Client: The target is a DUF4919 domain-containing protein from Algoriphagus, possibly just one domain of it: MKLKNLLFLLWFISIGLSSPLLAQNFSYEQEFEEYLSRSEDPQSEFFYENLLLRFNQGDTTLNSRDILHLLIGFTQKEEFKPYEYFRKERDIYSLVEDNQYEKALNAADSLLAKVPVSQQTILSKAAALYYLEMKDESGLEIWKFNKIMEAMAWSGDGTSPETAFFALGPADGQNFIQLFLGQSIGTMGSGSDKYGNFVDILEMVFIDETGQQKAAPVYFQIEHASKTLEEMLKGIDN

The starting binder is a nanobody: QVQLQESGGGLVQAGGSLRLSCAASGSSISNDLVGWYRQAPGKQREFVAISLPGFMLYAGSVKGRFTISRDNAKNTVYLQMNSLEPEDTAVYYCNVDIDRKDYWGQGTQVTVSA

Where does it sit?

Consultant: On a mostly helical surface that includes the target's Tyr93 to Glu97, Leu123 to Asn146, and Leu179 to Leu181. Numbering is sequential along each chain, with no antibody scheme. All structures and all gains or losses in binding are computed, and none is confirmed by measurement.

Client: What does Asn31Phe do to the nanobody?

Consultant: Asn31, in CDR1, lies against the target's Phe180 and hydrogen-bonds to its backbone. With Phe, computed binding goes down, so the starting sequence remains the working design. The mutant has no reliable placement; the ring may be too bulky here.

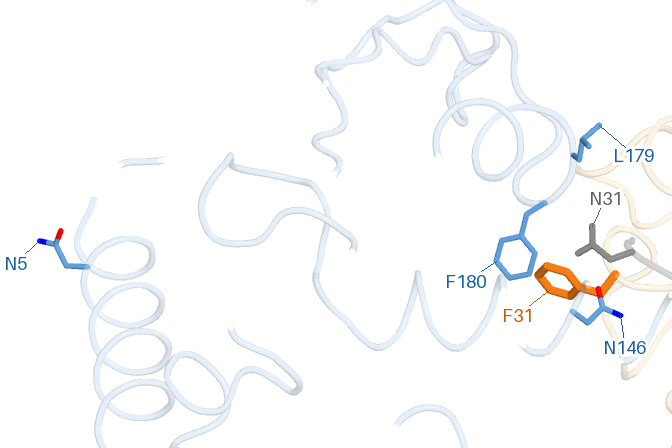
Asn31Phe near the target's Leu179 and Phe180, with the old side chain gray, the new one orange and target residues blue. These views use one predicted model apiece and draw its polar contacts as dashes; the description keeps to bonds found in a majority of the models.

Client: And Leu33Ile?

Consultant: Leu33, also in CDR1, rests on the target's Tyr130. Predicted affinity is higher, and this becomes the working design. Ile keeps Tyr130 and adds the target's Ile142, so branching nearer the backbone probably suits this hydrophobic patch.

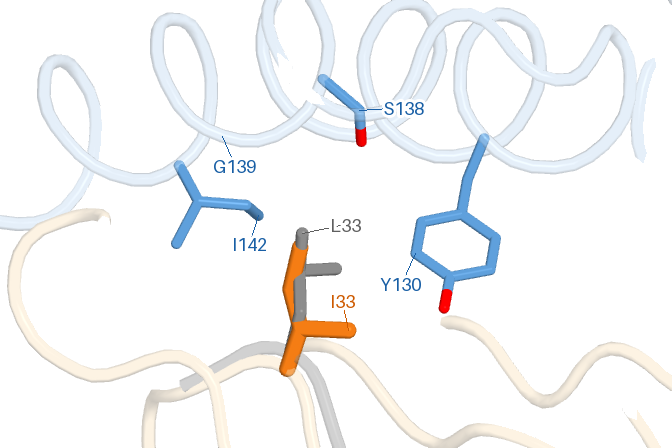
Leu33Ile with the target's Tyr130 and Ile142.

Client: What about Ser30Met?

Consultant: Ser30 makes no lasting contact. Computed binding is essentially unchanged, and Ser stays. Met only grazes the target's Phe180 and Leu181, apparently too lightly to matter.

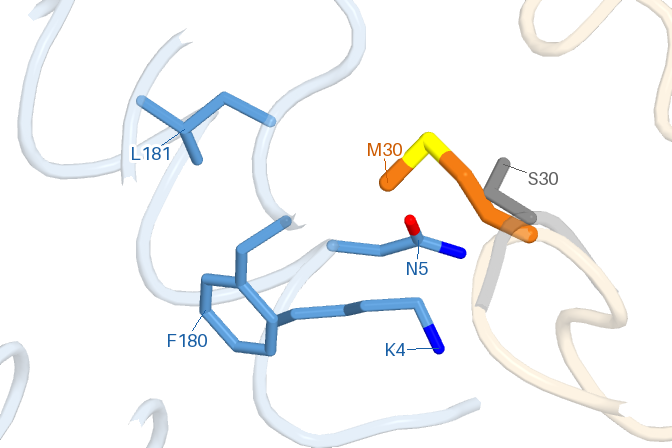
Ser30Met beside the target's Phe180 and Leu181.

Client: How does Phe55Trp fare?

Consultant: Phe55, in CDR2, nestles among the target's Tyr93, Val96, Leu123, Ser124 and Ala127. The mutant outperforms in silico and is carried forward. Trp keeps those partners, reaches the target's Glu97 and hydrogen-bonds to the Leu123 backbone, although binder Ile33 loses Tyr130. The larger ring likely fills the pocket better, and its NH offers a donor that Phe lacks.

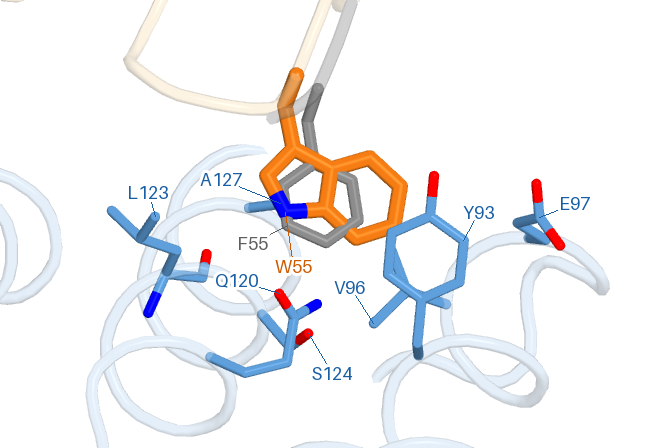
Phe55Trp among the target's Tyr93, Val96, Glu97, Leu123 and Ala127.

Client: And Trp55Lys at the same position?

Consultant: That replaces the ring spanning the pocket from the target's Tyr93 to Ala127. Predicted affinity is far lower, so Trp stays. No dependable pose emerges. Lys could in principle pair with the target's Glu97, but a thin, charged chain is probably a poor filler for a largely hydrophobic pocket.

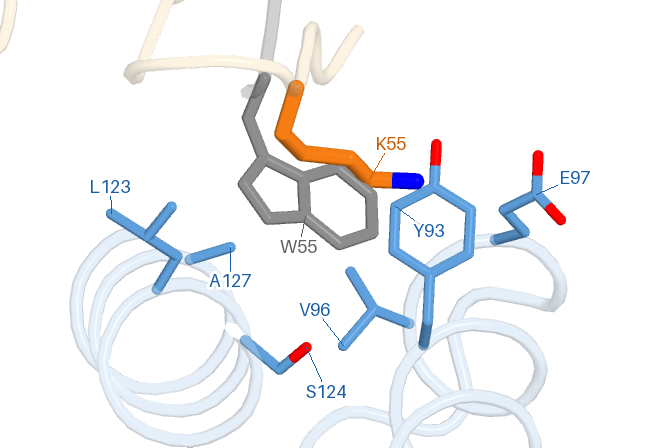
Trp55Lys with the target's Tyr93, Glu97 and Leu123.

Client: What happens with Leu57Ala?

Consultant: Leu57, in CDR2, lies against the target's Ala127, Tyr130 and Tyr131. Computed binding drops sharply, and Leu is kept. The model cannot settle on a complex, perhaps because a methyl group leaves a gap beside the two tyrosines.

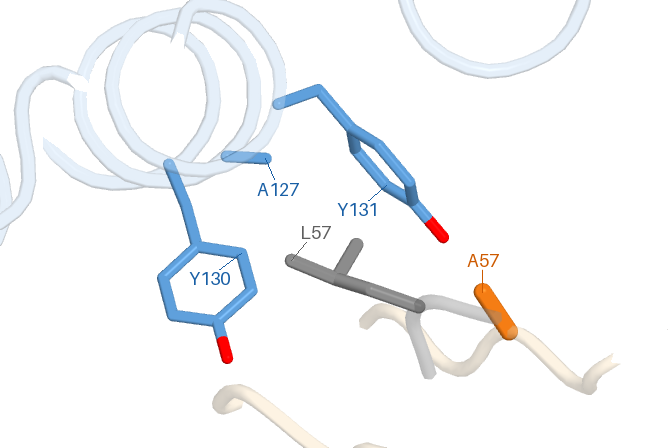
Leu57Ala facing the target's Ala127, Tyr130 and Tyr131.

Client: How about Asn31Asp?

Consultant: In the working design, Asn31 touches the target's Phe180 and hydrogen-bonds to the Leu179 and Phe180 backbone, while its own backbone bonds to the target's Asn146. The mutant is much less likely to bind, by the model, and is dropped. Its placement is uncertain. Asp has nearly the same shape as Asn, so the likely trouble is a negative charge facing backbone carbonyls.

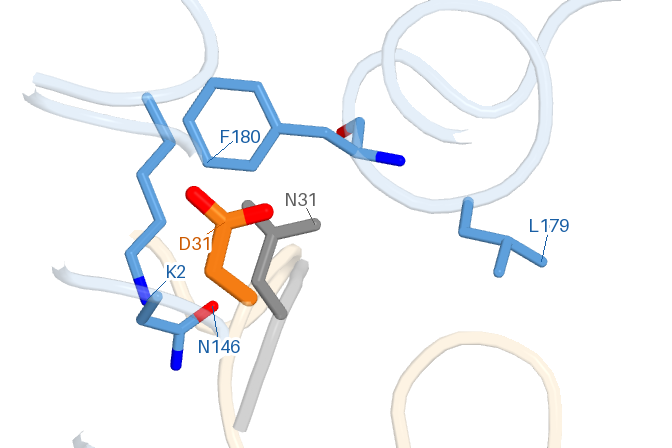
Asn31Asp laid onto the earlier design's pose, near the target's Asn146, Leu179 and Phe180.

Client: And Trp55Gly?

Consultant: This removes the side chain that contacts the target's Tyr93, Val96 and Leu123 and their neighbours. It underperforms badly in silico, leaving Trp in place. There is no trustworthy pose; presumably the pocket is left empty and the loop becomes floppier.

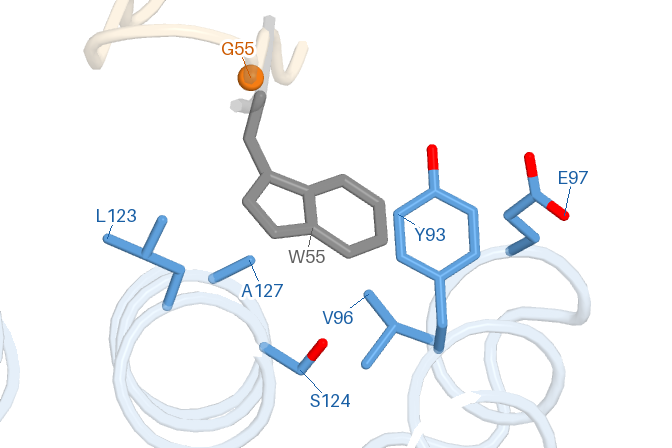
Trp55Gly laid onto the earlier design's pose, by the target's Tyr93, Val96 and Leu123.

Client: What does Asp99Tyr do in CDR3?

Consultant: Asp99 just brushes the target's Trp143. The mutant is predicted to bind more tightly and becomes the working design. Tyr spreads across the target's Gly58, Thr60, Gly139, Leu140 and Trp143. Binder Arg100 gives up Gly139 and Leu140, while binder Ile33 regains Tyr130. A flat ring probably covers this surface better than a short carboxylate can.

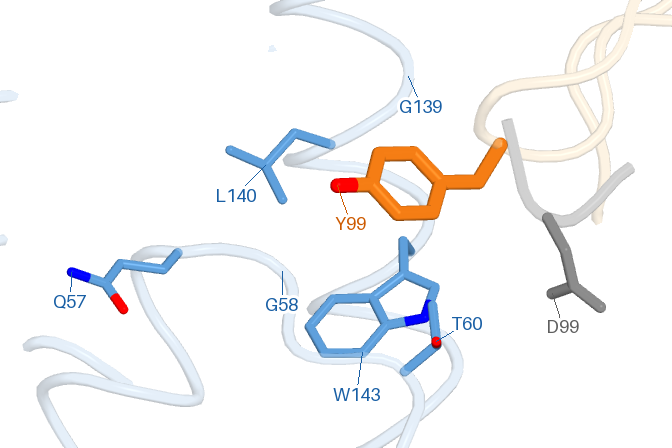
Asp99Tyr with the target's Gly58, Thr60, Gly139, Leu140 and Trp143.

Client: What about Ser30Met+Asn31Gly+Asp32Glu+Tyr58Phe?

Consultant: Ser30 has no regular partner, Asn31 touches the target's Phe180 and Asn146, Asp32 skims Asn146, and the backbone of binder Tyr58 bonds to the target's Tyr131. Computed binding goes up, and all four replacements are adopted. Met30 now lies on Phe180, Gly31 and Phe58 keep the backbone hydrogen bonds, and Glu32 lightly touches the target's Ile142 and Asn146. Met may take over the packing Asn31 supplied, but it made no difference alone, and no single replacement can be credited.

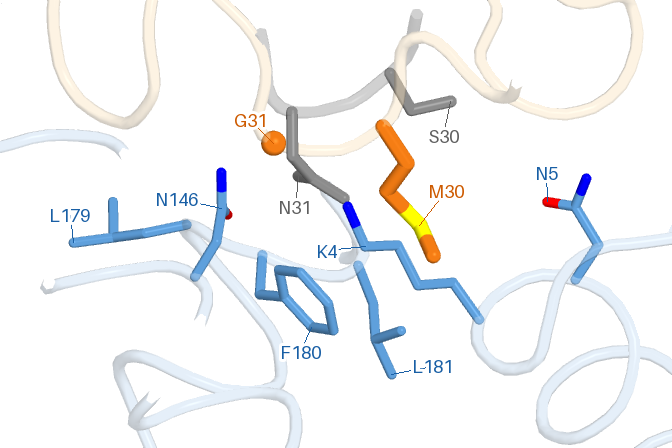
Asn31Gly and Ser30Met near the target's Asn146, Phe180 and Leu181.

Client: And Leu57Tyr?

Consultant: Leu57 still sits on the target's Ala127, Tyr130 and Tyr131. With Tyr, predicted affinity is much lower, so Leu remains. The ring loses Tyr130, and binder Trp55 loses both its packing and its hydrogen bond with the target's Leu123. Together with the Ala mutant, this suggests a space sized for a medium side chain.

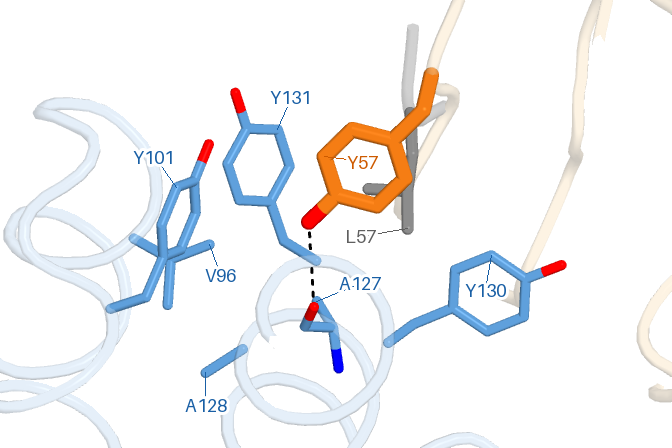
Leu57Tyr against the target's Ala127, Tyr130 and Tyr131.

Client: How does Asn95Tyr do?

Consultant: Asn95, in CDR3, hydrogen-bonds to the target's Lys135. The mutant is predicted to bind more weakly and is set aside. Tyr makes only glancing contact with the target's Tyr130 and Lys135, and binder Asp97 also loses Lys135. The ring seems to give up a polar bond for little packing in return.

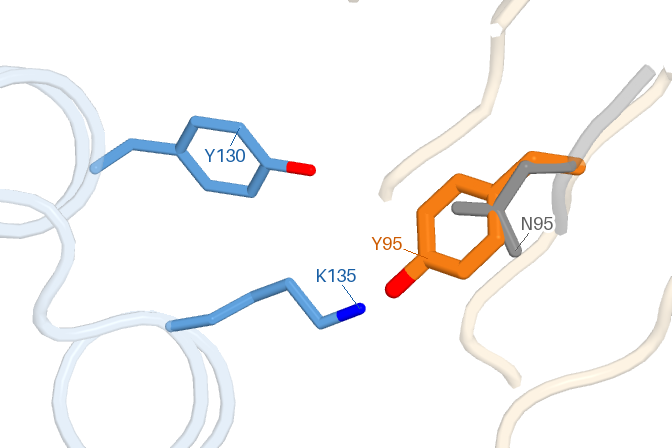
Asn95Tyr beside the target's Tyr130 and Lys135.

Client: What of Ser28Arg+Ile33Gly+Leu57Ile+Tyr99Met?

Consultant: Ser28 has no stable contact. Ile33 touches the target's Tyr130 and Ile142, Leu57 its Ala127 and both adjoining tyrosines, and Tyr99 the patch from Gly58 to Trp143. Computed binding falls steeply, and none of these is kept. The nanobody shifts: Arg28 grazes the target's Phe12, Gly33 hardly reaches Ile142, and Met99 finds no lasting partner, while Ile57 keeps Leu's contacts. Lost packing at 33 and 99 is a plausible cause, though the effects cannot be separated.

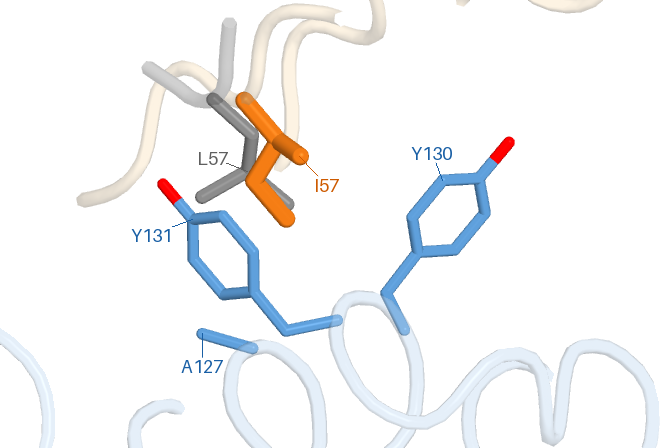
Leu57Ile with the target's Ala127, Tyr130 and Tyr131.

Client: And Leu52Asn?

Consultant: Leu52, in CDR2, leans on the target's Ile142. By the model, the mutant is far less likely to bind, so Leu stays. No convincing pose forms. An amide in this greasy spot would probably shed water without finding hydrogen-bond partners.

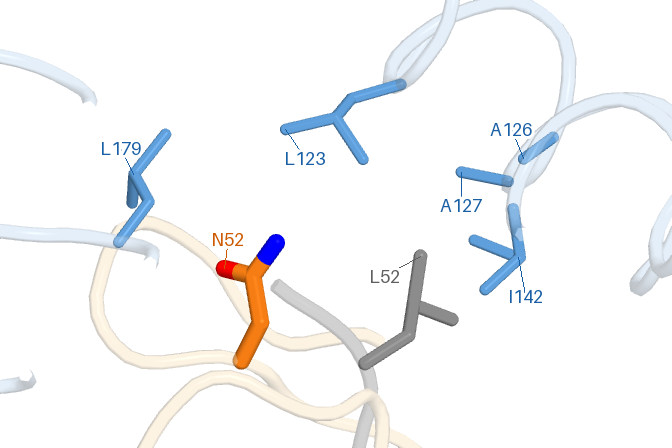
Leu52Asn near the target's Leu123, Ala126 and Ile142.

Client: What happens with Pro53Leu+Phe58Ala+Tyr99Ser+Asp102Ser?

Consultant: Pro53 contacts the target's Leu123 and Phe145, the Phe58 backbone bonds to its Tyr131, Tyr99 covers its Trp143 patch, and Asp102 forms a salt bridge with its Lys135. The mutant underperforms heavily in silico, and the working design stands. Without a reliable pose, blame is hard to assign: a rigid proline, two rings and a charge pair all disappear together.

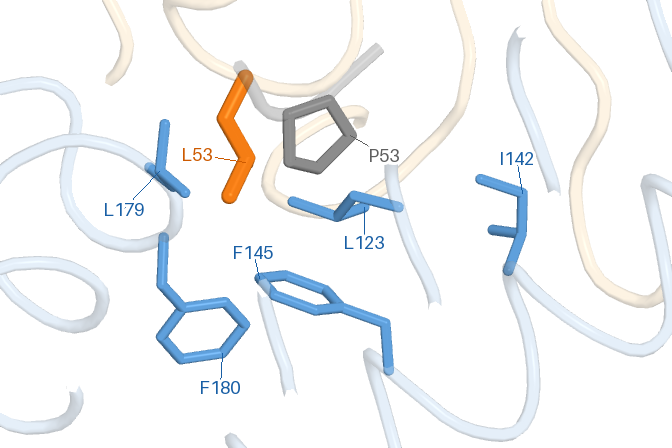
Pro53Leu near the target's Leu123, Ile142 and Phe145.

Client: And Tyr99Asn by itself?

Consultant: Besides covering the Trp143 patch, Tyr99 hydrogen-bonds to the backbone of the target's Gly58. Predicted affinity is lower, and Tyr is retained. Asn holds no steady contact, and binder Arg100 moves onto the target's Gly139, Leu140 and Trp143, which may soften the loss. Like Asp, Asn appears too short to span this surface.

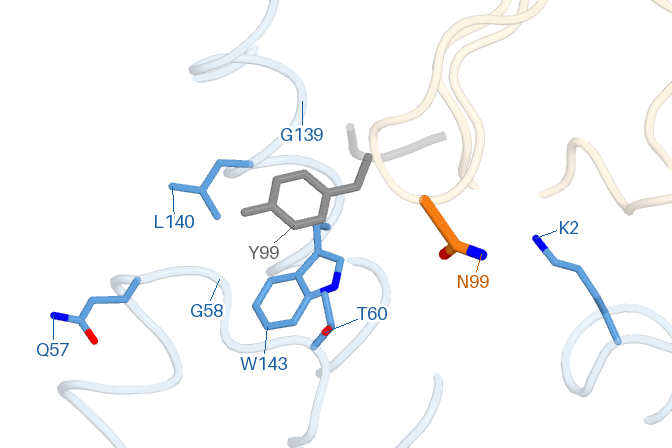
Tyr99Asn with the target's Gly58, Leu140 and Trp143.

Client: How about Gly26Arg+Ser27Thr+Glu32Ser+Leu52Ala?

Consultant: Gly26 and Ser27 have no consistent partners, Glu32 skims the target's Ile142 and Asn146, and Leu52 rests on Ile142. The mutant is predicted to bind much more weakly and is not adopted. Its position on the target is unresolved. Shrinking Leu52 is a reasonable suspect given the Asn mutant, but the other replacements may contribute.

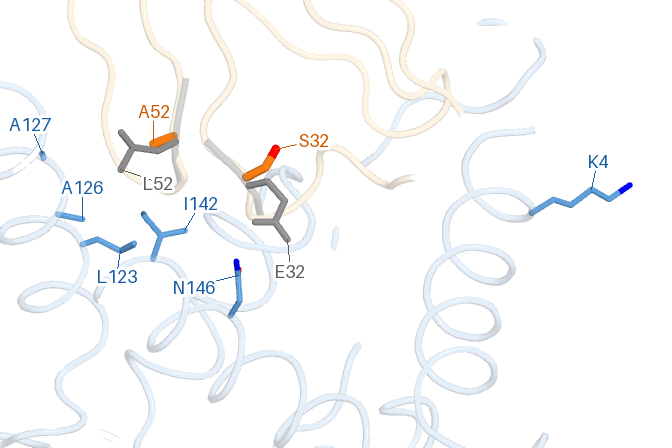
Leu52Ala and Glu32Ser near the target's Ala126, Ile142 and Asn146.

Client: Which design comes out best overall?

Consultant: The one carrying Ser30Met+Asn31Gly+Asp32Glu+Leu33Ile+Phe55Trp+Tyr58Phe+Asp99Tyr. Its predicted affinity is far higher than the starting nanobody's, and its interface is modelled with confidence.

Its sequence is: QVQLQESGGGLVQAGGSLRLSCAASGSSIMGEIVGWYRQAPGKQREFVAISLPGWMLFAGSVKGRFTISRDNAKNTVYLQMNSLEPEDTAVYYCNVDIYRKDYWGQGTQVTVSA

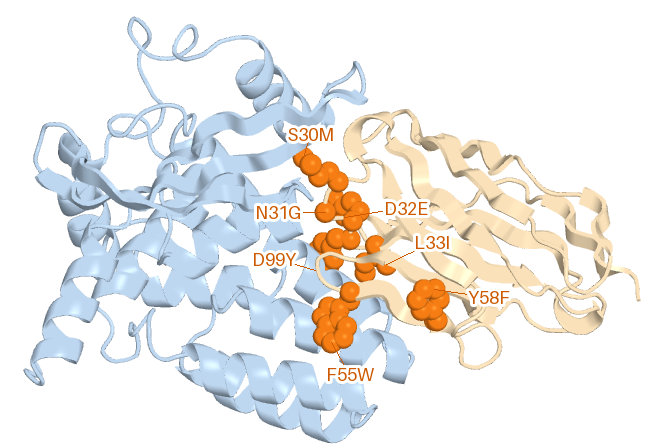
The whole final complex, with the target pale blue, the binder pale orange and side chains that differ from the start as orange spheres.

Client: So what does this target want from a binder?

Consultant: The predictions favor a hydrophobic core with closely fitted side chains. In CDR2, that means Trp at 55 for the target's pocket around Tyr93, Val96 and Leu123, Leu at 57 against its Tyr130 and Tyr131, and Leu at 52 on its Ile142. Ile at binder position 33 bridges the target's Tyr130 and Ile142, while framework Tyr37, Phe47 and Ile50, which are never varied, also meet Tyr130.

Around that core, they favor Tyr at binder position 99 over the target's Leu140 and Trp143, and polar partners for its Lys135, supplied by binder Asn95 and Asp102. Gly at binder position 31 keeps the backbone bond to the target's Asn146, with Met30 on its Phe180, though that pairing is supported only as part of a group.

The binder replacements they argue against are Phe or Asp at 31, a polar residue at 52, a tiny or charged one at 55, a much smaller or larger one at 57, a bulky ring at 95, and a short polar side chain at 99.